Substitutions in a minibinder against a DUF4595 domain protein

The binder covers a patch of loops, neighbouring strands and a lysine-rich helix on a DUF4595 domain-containing protein from Bacteroidota. All structures and binding effects described here are computed, and none comes from a measurement.

Target sequence: MRTIILLTLFAFPFLVHGQSKKDAKKNKVKSATVVQINHSDEGENRFKESYIEFDKQGNTVLEIEYSKDGSIKNKTTAKYDAYENRIEETYFNSKDNAIIKRTFKYNANNDRIEETESKDDVFIKKTTFNYDVKGLKTNKKIYNKSESLKSEKKWSYEYYN

Starting binder, 85 residues: MTLAELADELGLEDFAAEVSSEVDLEQYDLRYIKTTYDPDDKEDYTKEFELTDLKTGKTAEVYLNSGQSPKGKFAKIVSAAKAMQ

Here is the predicted structure of the unmutated complex.
């Protein structure tokens, strides 16, 4: 069973096997298409299996896996900031028939300080993070669907001189 | 590994060229120490590295948290190297 989830966008080895961010950027690849062709005694059967798009930096911005009938089985999108941090991603799976959207915010040190999740434009969850001057996490807050604080985790550090 | 080697491994040659006027990327070595996970969320982790100035022998700790891009991680490391100068 092959599962494509939003967290695996950077790990798209099956659809463009051996294709990486570095290779896509170096070769100026805008898109790649995989067509599966099955040969039998009765002729050939062909279908578009997958499609992937890259930005000019080689980051994946669109990834589609198709079913044999040409319908979309999985679809992911992503947007990036100037440091190529992912600031938005969407995920669709035909089994669930819903669009999950996540957004992300970053501080000046490129540490993620906020994540939000929605399903079909309905807010589900928000998580926030704080960091100390060394870049160690000091706070994590999780807000539920009603936007109230569900849980909070705090870290305190002691250092040797 | 030197920061020059790291930039090449991450495919960040253009960014490395941009920052090379400010930091000698061959002068600094980055060494992995450990990864610490949130026990309730294994996608939430922090990696600790030791950054060494190879000319002076001075070191600094660098923490890279989950969710950062390769370029964002590298930028954070370069900032730490600049602070050591």
């Amino acid at each position: 069973m092959r599962t494509i989830i939003l967290l695996t966008l950077f790990a798209f080895p099956f659809l463009v096997h051996g294709q990486s961010k570095k290779d896509a950027k170096k070769n100026k690849v805008k898109s790649a298409t995989v067509v599966q062709i099955n040969h039998s005694d009765e002729g050939e059967n062909r279908f578009k299996e997958s499609y992937i798009e890259f930005d000019k930096q080689g980051n994946t911005v669109l990834e589609i896996e198709y079913s044999k009938d040409g319908s979309i089985k999985n679809k992911t999108t992503a947007k990036y900031d100037a440091y190529e941090n992912r600031i938005e991603e969407t995920y669709f799976n035909s089994k669930d028939n819903a669009i999950i959207k996540r957004t992300f915010k970053y501080n000046a040190n490129n540490d993620r300080i906020e994540e939000t999740e929605s399903k079909d434009d309905v807010f589900i969850k928000k998580t926030t993070f704080n960091y100390d001057v060394k870049g160690l996490k000091t706070n994590k807050k999780i807000y539920n669907k009603s936007e109230s604080l569900k849980s909070e985790k705090k870290w305190s550090y002691e250092y040797y001189n | 590994m030197t920061l020059a080697e790291l930039a090449d491994e991450l495919g960040l040659e253009d960014f490395a060229a941009e920052v090379s006027s400010e930091v000698d990327l061959e002068q600094y070595d980055l060494r992995y120490i450990k990864t610490t996970y949130d026990p309730d969320d294994k996608e939430d982790y922090t990696k600790e590295f030791e950054l060494t100035d190879l000319k002076t022998g001075k070191t600094a700790e660098v923490y890279l948290n989950s969710g950062q891009s390769p370029k964002g991680k590298f930028a954070k490391i370069v900032s730490a190297a600049k602070a050591m100068q």

Each candidate makes substitutions in the template, the best binder so far, and is compared with it.

1. In the binder's second helix, Asp14 forms a salt bridge with target Lys25, while Tyr63, in its third strand, rests against target Lys134 and Leu136. With D14Y + Y63R, would you expect a stronger or weaker binder? Result: Much weaker, by prediction. Tyr14 only grazes Lys25, Arg63 keeps Leu136 but loses Lys134, and binder Asn65 drops its hydrogen bond to the target's Gly135 backbone. Removing an acid and adding a base near lysines could both cost, but their effects cannot be separated.

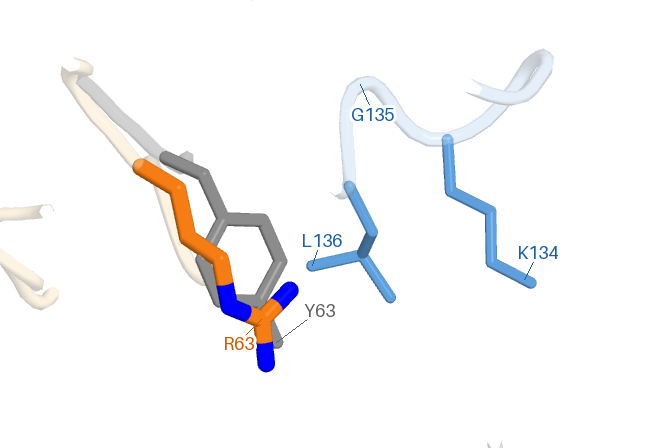
Y63R beside target Lys134, Gly135 and Leu136, with the old side chain gray, the new one orange and target residues blue. Throughout, dashed lines are the polar contacts of just the one model drawn; only those that persist from model to model count as bonds in the text.

2. Binder loop residue Asp44 pairs with target Lys137 and Lys140. In another loop, Ser69 lies against target Glu84 and Asn85, hydrogen-bonding to Asn85 and the Tyr83 backbone. Does D44S + S69Q favour predicted binding or disfavour it? Result: Disfavours it heavily. Ser44 offers just a hydrogen bond to Lys137. Gln69 stays against the loop without serine's hydrogen bonds, though binder Gly72 gains a backbone bond to Tyr83. Lost charge pairing and an overlong side chain are both plausible causes.

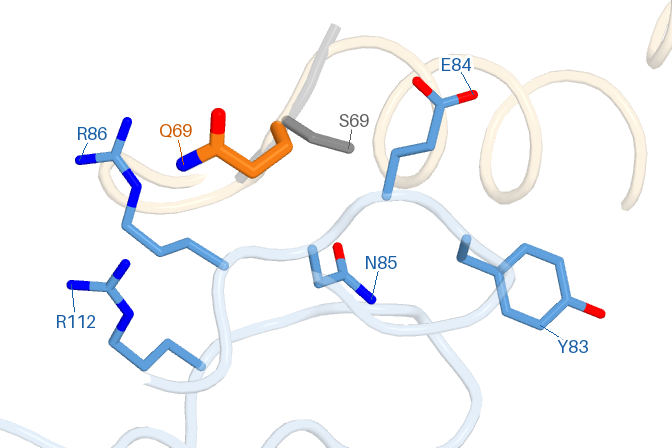
S69Q with target Tyr83, Glu84, Asn85, Arg86 and Arg112.

3. Binder Ser69 bonds to target Asn85 through both side chain and backbone. How does predicted affinity change with S69N alone? Result: It falls. Asn69 bonds to the backbones of target Tyr83 and Glu84 but no longer to Asn85. Binder Tyr63 also loses touch with target Lys134, and binder Ala75 with Tyr83. The larger side chain probably keeps the binder from seating as closely.

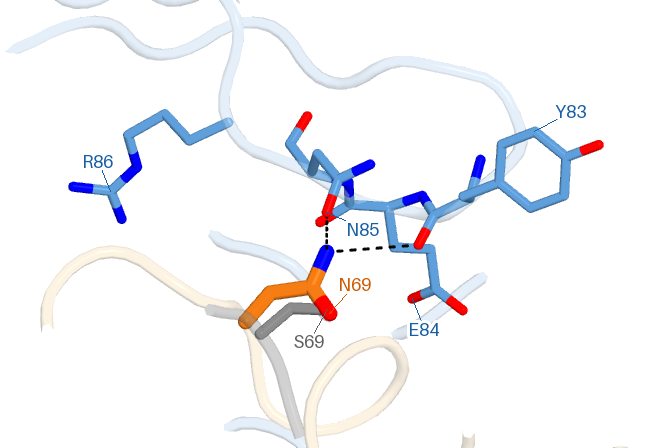
S69N with target Tyr83, Glu84, Asn85 and Arg86.

4. In the same binder loop, the Gly67 backbone hydrogen-bonds to target Arg112, and Ser69 holds target Tyr83 and Asn85. Is the modelled effect of G67E + S69N on affinity positive, negative or null? Result: Strongly negative. Glu67 forms a salt bridge with Arg112 but loses the backbone bond and approaches the like charge of target Glu115. Asn69 again lacks the bonds to Asn85. The drop exceeds that of S69N alone, suggesting that glutamate adds a cost despite its salt bridge.

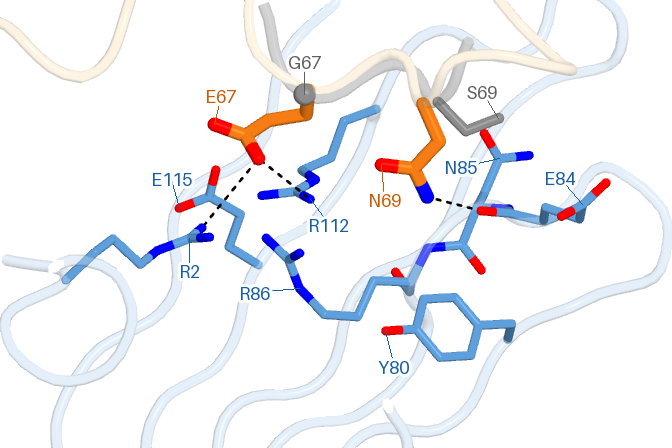
G67E + S69N with nearby target residues, including Glu84, Asn85, Arg112 and Glu115.

5. Binder Glu26, in a loop, and Val78, in the third helix, make no lasting contact with the target. Would E26D + V78L be expected to disrupt binding? Result: No, predicted binding looks undisturbed. Neither new residue engages the target, and conservative changes away from the interface presumably matter little. The template stays.

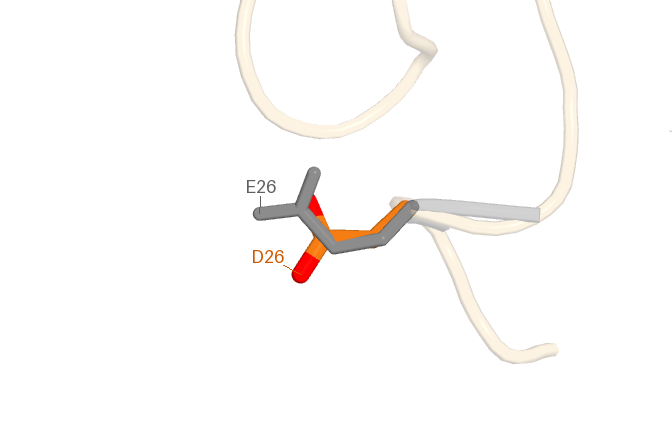
E26D, with no target residue near enough to be drawn.

6. Binder Tyr63 lies across target Lys134 and Leu136. Is predicted binding gained or reduced with Y63L? Result: Reduced. Leu63 retains only the Leu136 contact. A broad ring can cover a lysine's hydrocarbon stem as well as a leucine, so the smaller side chain may fit this template less well.

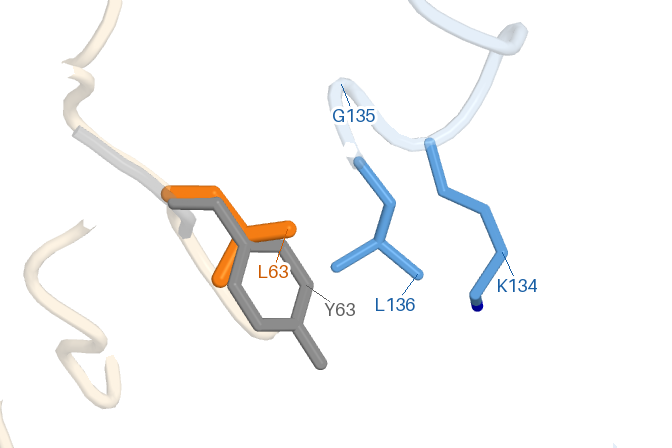
Y63L with target Lys134, Gly135 and Leu136.

7. Binder loop residue Asp38 pairs with target Lys140 and Lys153. In the third helix, Lys71 rests on target Tyr83 and Glu84 and bonds to the Ala82 backbone. Would D38W + K71R give a stronger or weaker binder in the model? Result: Much weaker. Trp38 trades the lysines for contact with target Trp155, while Arg71 gains a salt bridge to Glu84 but gives up Ala82. The new contacts apparently fail to repay the losses, though neither substitution is isolated.

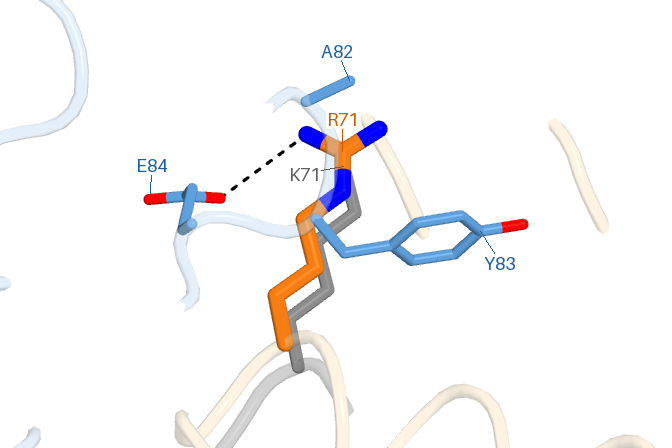
K71R with target Ala82, Tyr83 and Glu84.

8. Glu43, in the binder's acidic loop, has no stable target partner. Does E43R favour or disfavour computed binding? Result: Neither, it seems. Arg43 comes near target Lys125, a like charge, without evident penalty. With no salt bridge to lose, this position appears to tolerate charge reversal. The template is kept.

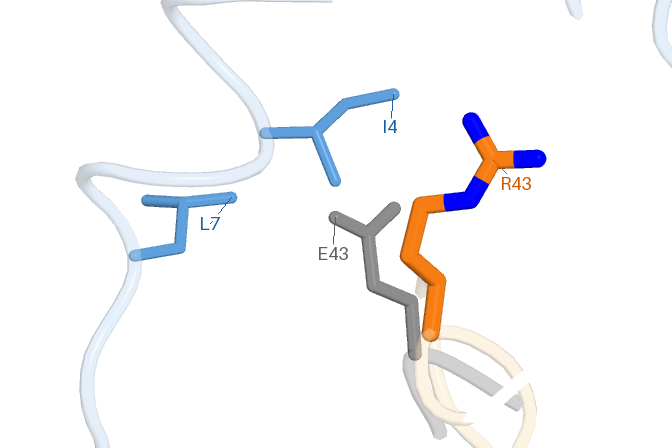
E43R with target Ile4 and Leu7.

9. Next door, binder Asp44 forms salt bridges with target Lys137 and Lys140. What happens to predicted affinity with D44W? Result: It falls. Trp44 lies against both lysines and target Phe129 and Trp155, and the binder shifts position. Broader contact seems a poor exchange for a negative charge here, which also fits the candidate containing D44S.

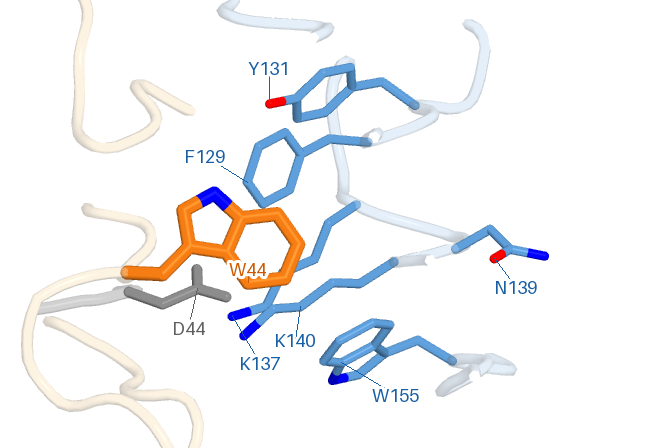
D44W with target residues including Phe129, Lys137, Lys140 and Trp155.

10. Binder Asp38 bridges the target's strand residues Lys140 and Lys153. Is the predicted effect of D38V positive, negative or null? Result: Negative. Val38 merely brushes Lys153, and binder Asp40 loses its own salt bridge to that lysine. Valine offers no countercharge and may also unsettle the surrounding loop.

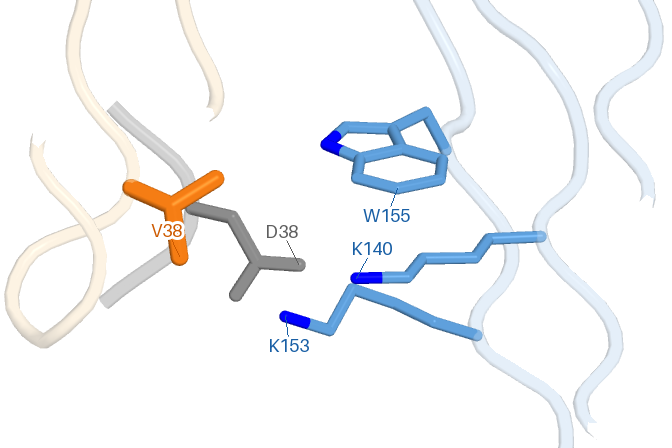
D38V with target Lys140, Lys153 and Trp155.

11. Binder Asp38 pairs with target Lys140 and Lys153, and Glu61, in the third strand, with target Lys134. Would D38E + E61K disrupt modelled binding? Result: Yes, predicted binding weakens. Glu38 keeps Lys153 and hydrogen-bonds to target Trp155, but misses Lys140. Lys61 finds no steady partner. Either the longer acid or the charge reversal could be responsible.

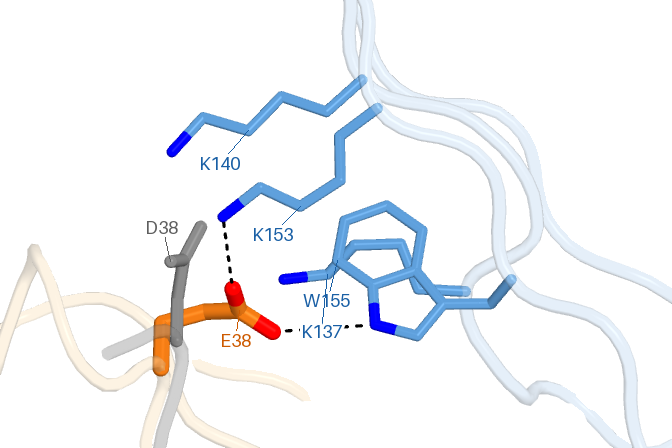
D38E with target Lys137, Lys140, Lys153 and Trp155.

12. Lys73, in the binder's third helix, makes no persistent target contact. Is predicted binding gained or reduced with K73F? Result: Gained, and this candidate becomes the template. Phe73 itself only skims target Phe12 and Phe14, but binder Leu6 now meets Phe12, and binder Leu10 meets Phe14 and Leu15. Binder Gln68 loses its packing against target Asp111, and Ser69 its backbone bond to target Asn85. Replacing a charge with a ring may help the target's hydrophobic N-terminal stretch settle against the binder.

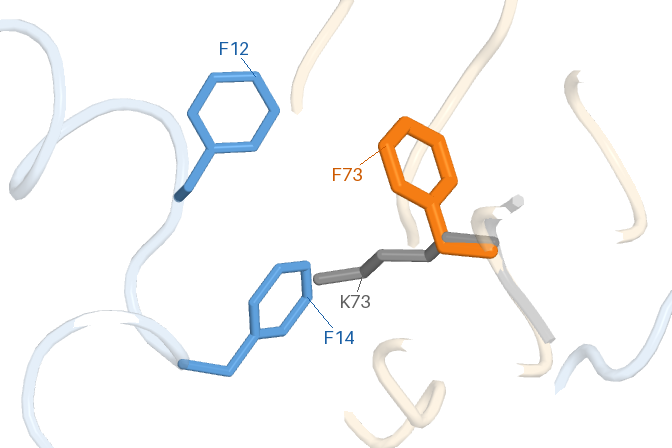
K73F with target Phe12 and Phe14.

13. Binder Tyr63 still contacts target Lys134 and Leu136. With Y63I, would you expect a stronger or weaker binder? Result: Neither; predicted binding is comparable, and the template stays. Ile63 touches target Gly135 and Leu136, and the binder moves. Its Leu6 and Leu10 contacts give way to others, with Met1 on target Arg2, and Lys47 and Phe49 on target Leu9. These may compensate, but the template differs from that used for Y63L, and the contacts do not settle why isoleucine is tolerated. Touching Lys134 is apparently not essential.

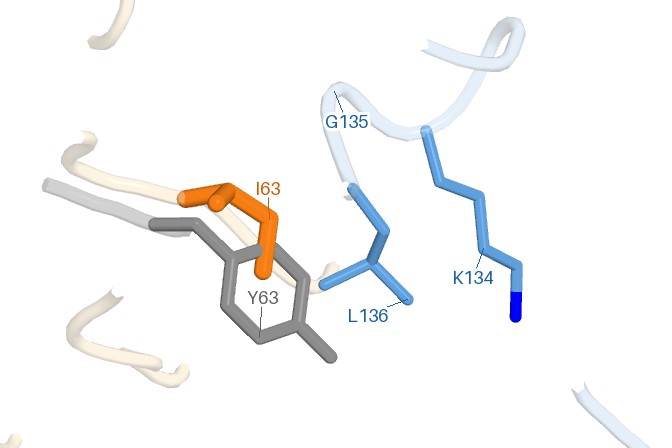
Y63I with target Lys134, Gly135 and Leu136.

14. In the binder's first helix, the Asp8 backbone bonds to target Lys22. In the third, Gly72 lightly touches target Tyr83, Asn85, Asn109 and Asn110. Does D8E + G72D favour or disfavour predicted binding? Result: Disfavours it sharply. Glu8 scarcely reaches Lys22, while Asp72 hydrogen-bonds to Asn110. The binder shifts, pairing its Glu43 with target Arg102 but losing hydrophobic contacts with target Phe10 and Phe12. Crowding where glycine sat is a reasonable guess, although D8E may contribute.

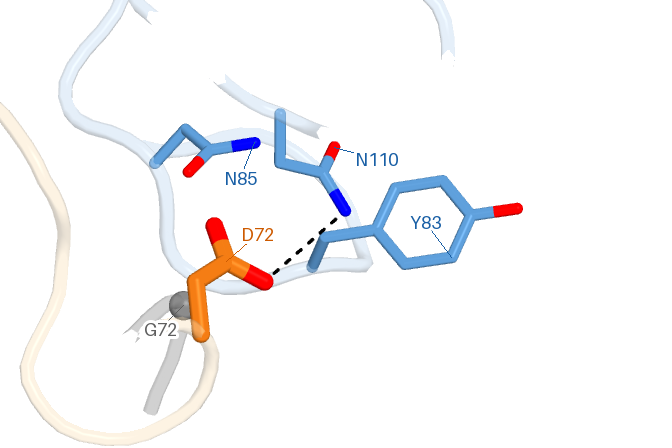
G72D with target Tyr83, Asn85 and Asn110.

15. Binder Asp38 pairs with target Lys140 and Lys153 in this template too. How does predicted affinity respond to D38N? Result: It falls. Asn38 manages only a hydrogen bond to Lys153, and binder Asp41 loses its salt bridge to Lys140. Since asparagine has nearly aspartate's shape, the missing charge is the likely cause.

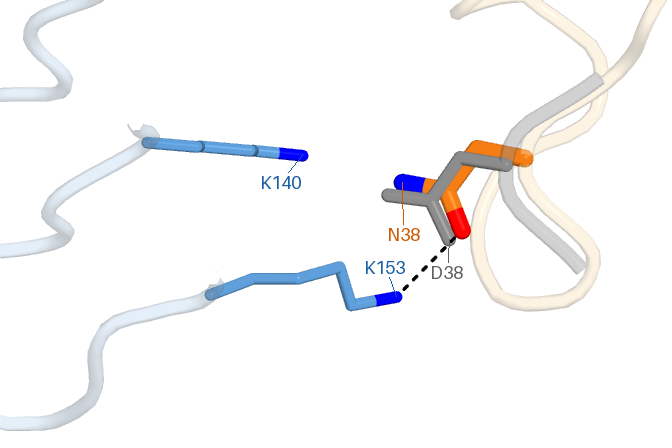
D38N with target Lys140 and Lys153.

16. Binder Ser69 bonds to target Asn85 and the Tyr83 backbone, while Ala81, in the third helix, has no regular target contact. Is the modelled effect of S69G + A81V positive, negative or null? Result: Positive, and both substitutions are carried forward. Gly69 bonds to Asn85 through its backbone, while Val81 stays off the target. As the binder shifts, Glu9 pairs with target Lys22, the Leu10 and Gly11 backbones bond to target Lys21 and Lys25, and contacts with target Phe10 and Phe12 disappear. Glycine may allow a closer fit than asparagine or glutamine does, but valine's share is unknown.

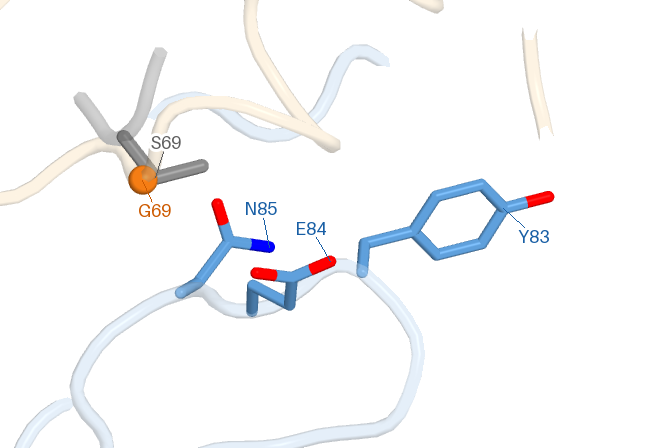
S69G with target Tyr83, Glu84 and Asn85.

The best design overall carries S69G + K73F + A81V and is predicted to bind better than the starting binder.

Final sequence: MTLAELADELGLEDFAAEVSSEVDLEQYDLRYIKTTYDPDDKEDYTKEFELTDLKTGKTAEVYLNSGQGPKGFFAKIVSAVKAMQ

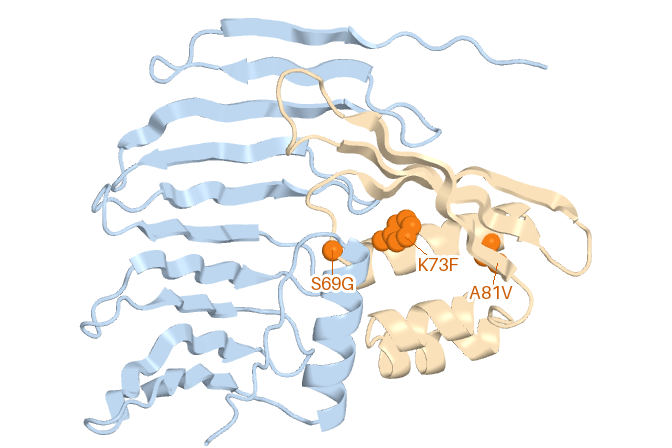
The final complex, with the target pale blue, the binder pale orange and side chains that differ from the start shown as orange spheres.

The predictions favour acidic binder residues facing the target's lysines. Asp38, Asp40, Asp41 and Asp44 together engage target Lys137, Lys140 and Lys153, with the clearest evidence for aspartate at 38 and 44. In the final model, binder Asp8, Glu9, Glu13 and Asp14 also meet target Lys22 and Lys25, though none is varied alone.

Against the target's loops, the predictions favour glycine at binder position 67, glycine or serine at 69, and probably glycine at 72. Tyrosine at 63 covers target Leu136, with isoleucine tolerated in one template. Binder Asn65, Gln68, Lys71 and Lys76 supply polar contacts around target Ala82, Asn110 and Asp111, and Ala75 rests on Tyr83, though their necessity is not established. Phenylalanine is preferred to lysine at 73, perhaps indirectly, since it has no steady contact in the final model.

The changes to avoid, by these predictions, are removing the charge at 38 or 44 and enlarging the small residues that face the target's loops, even when the replacement offers a new contact of its own.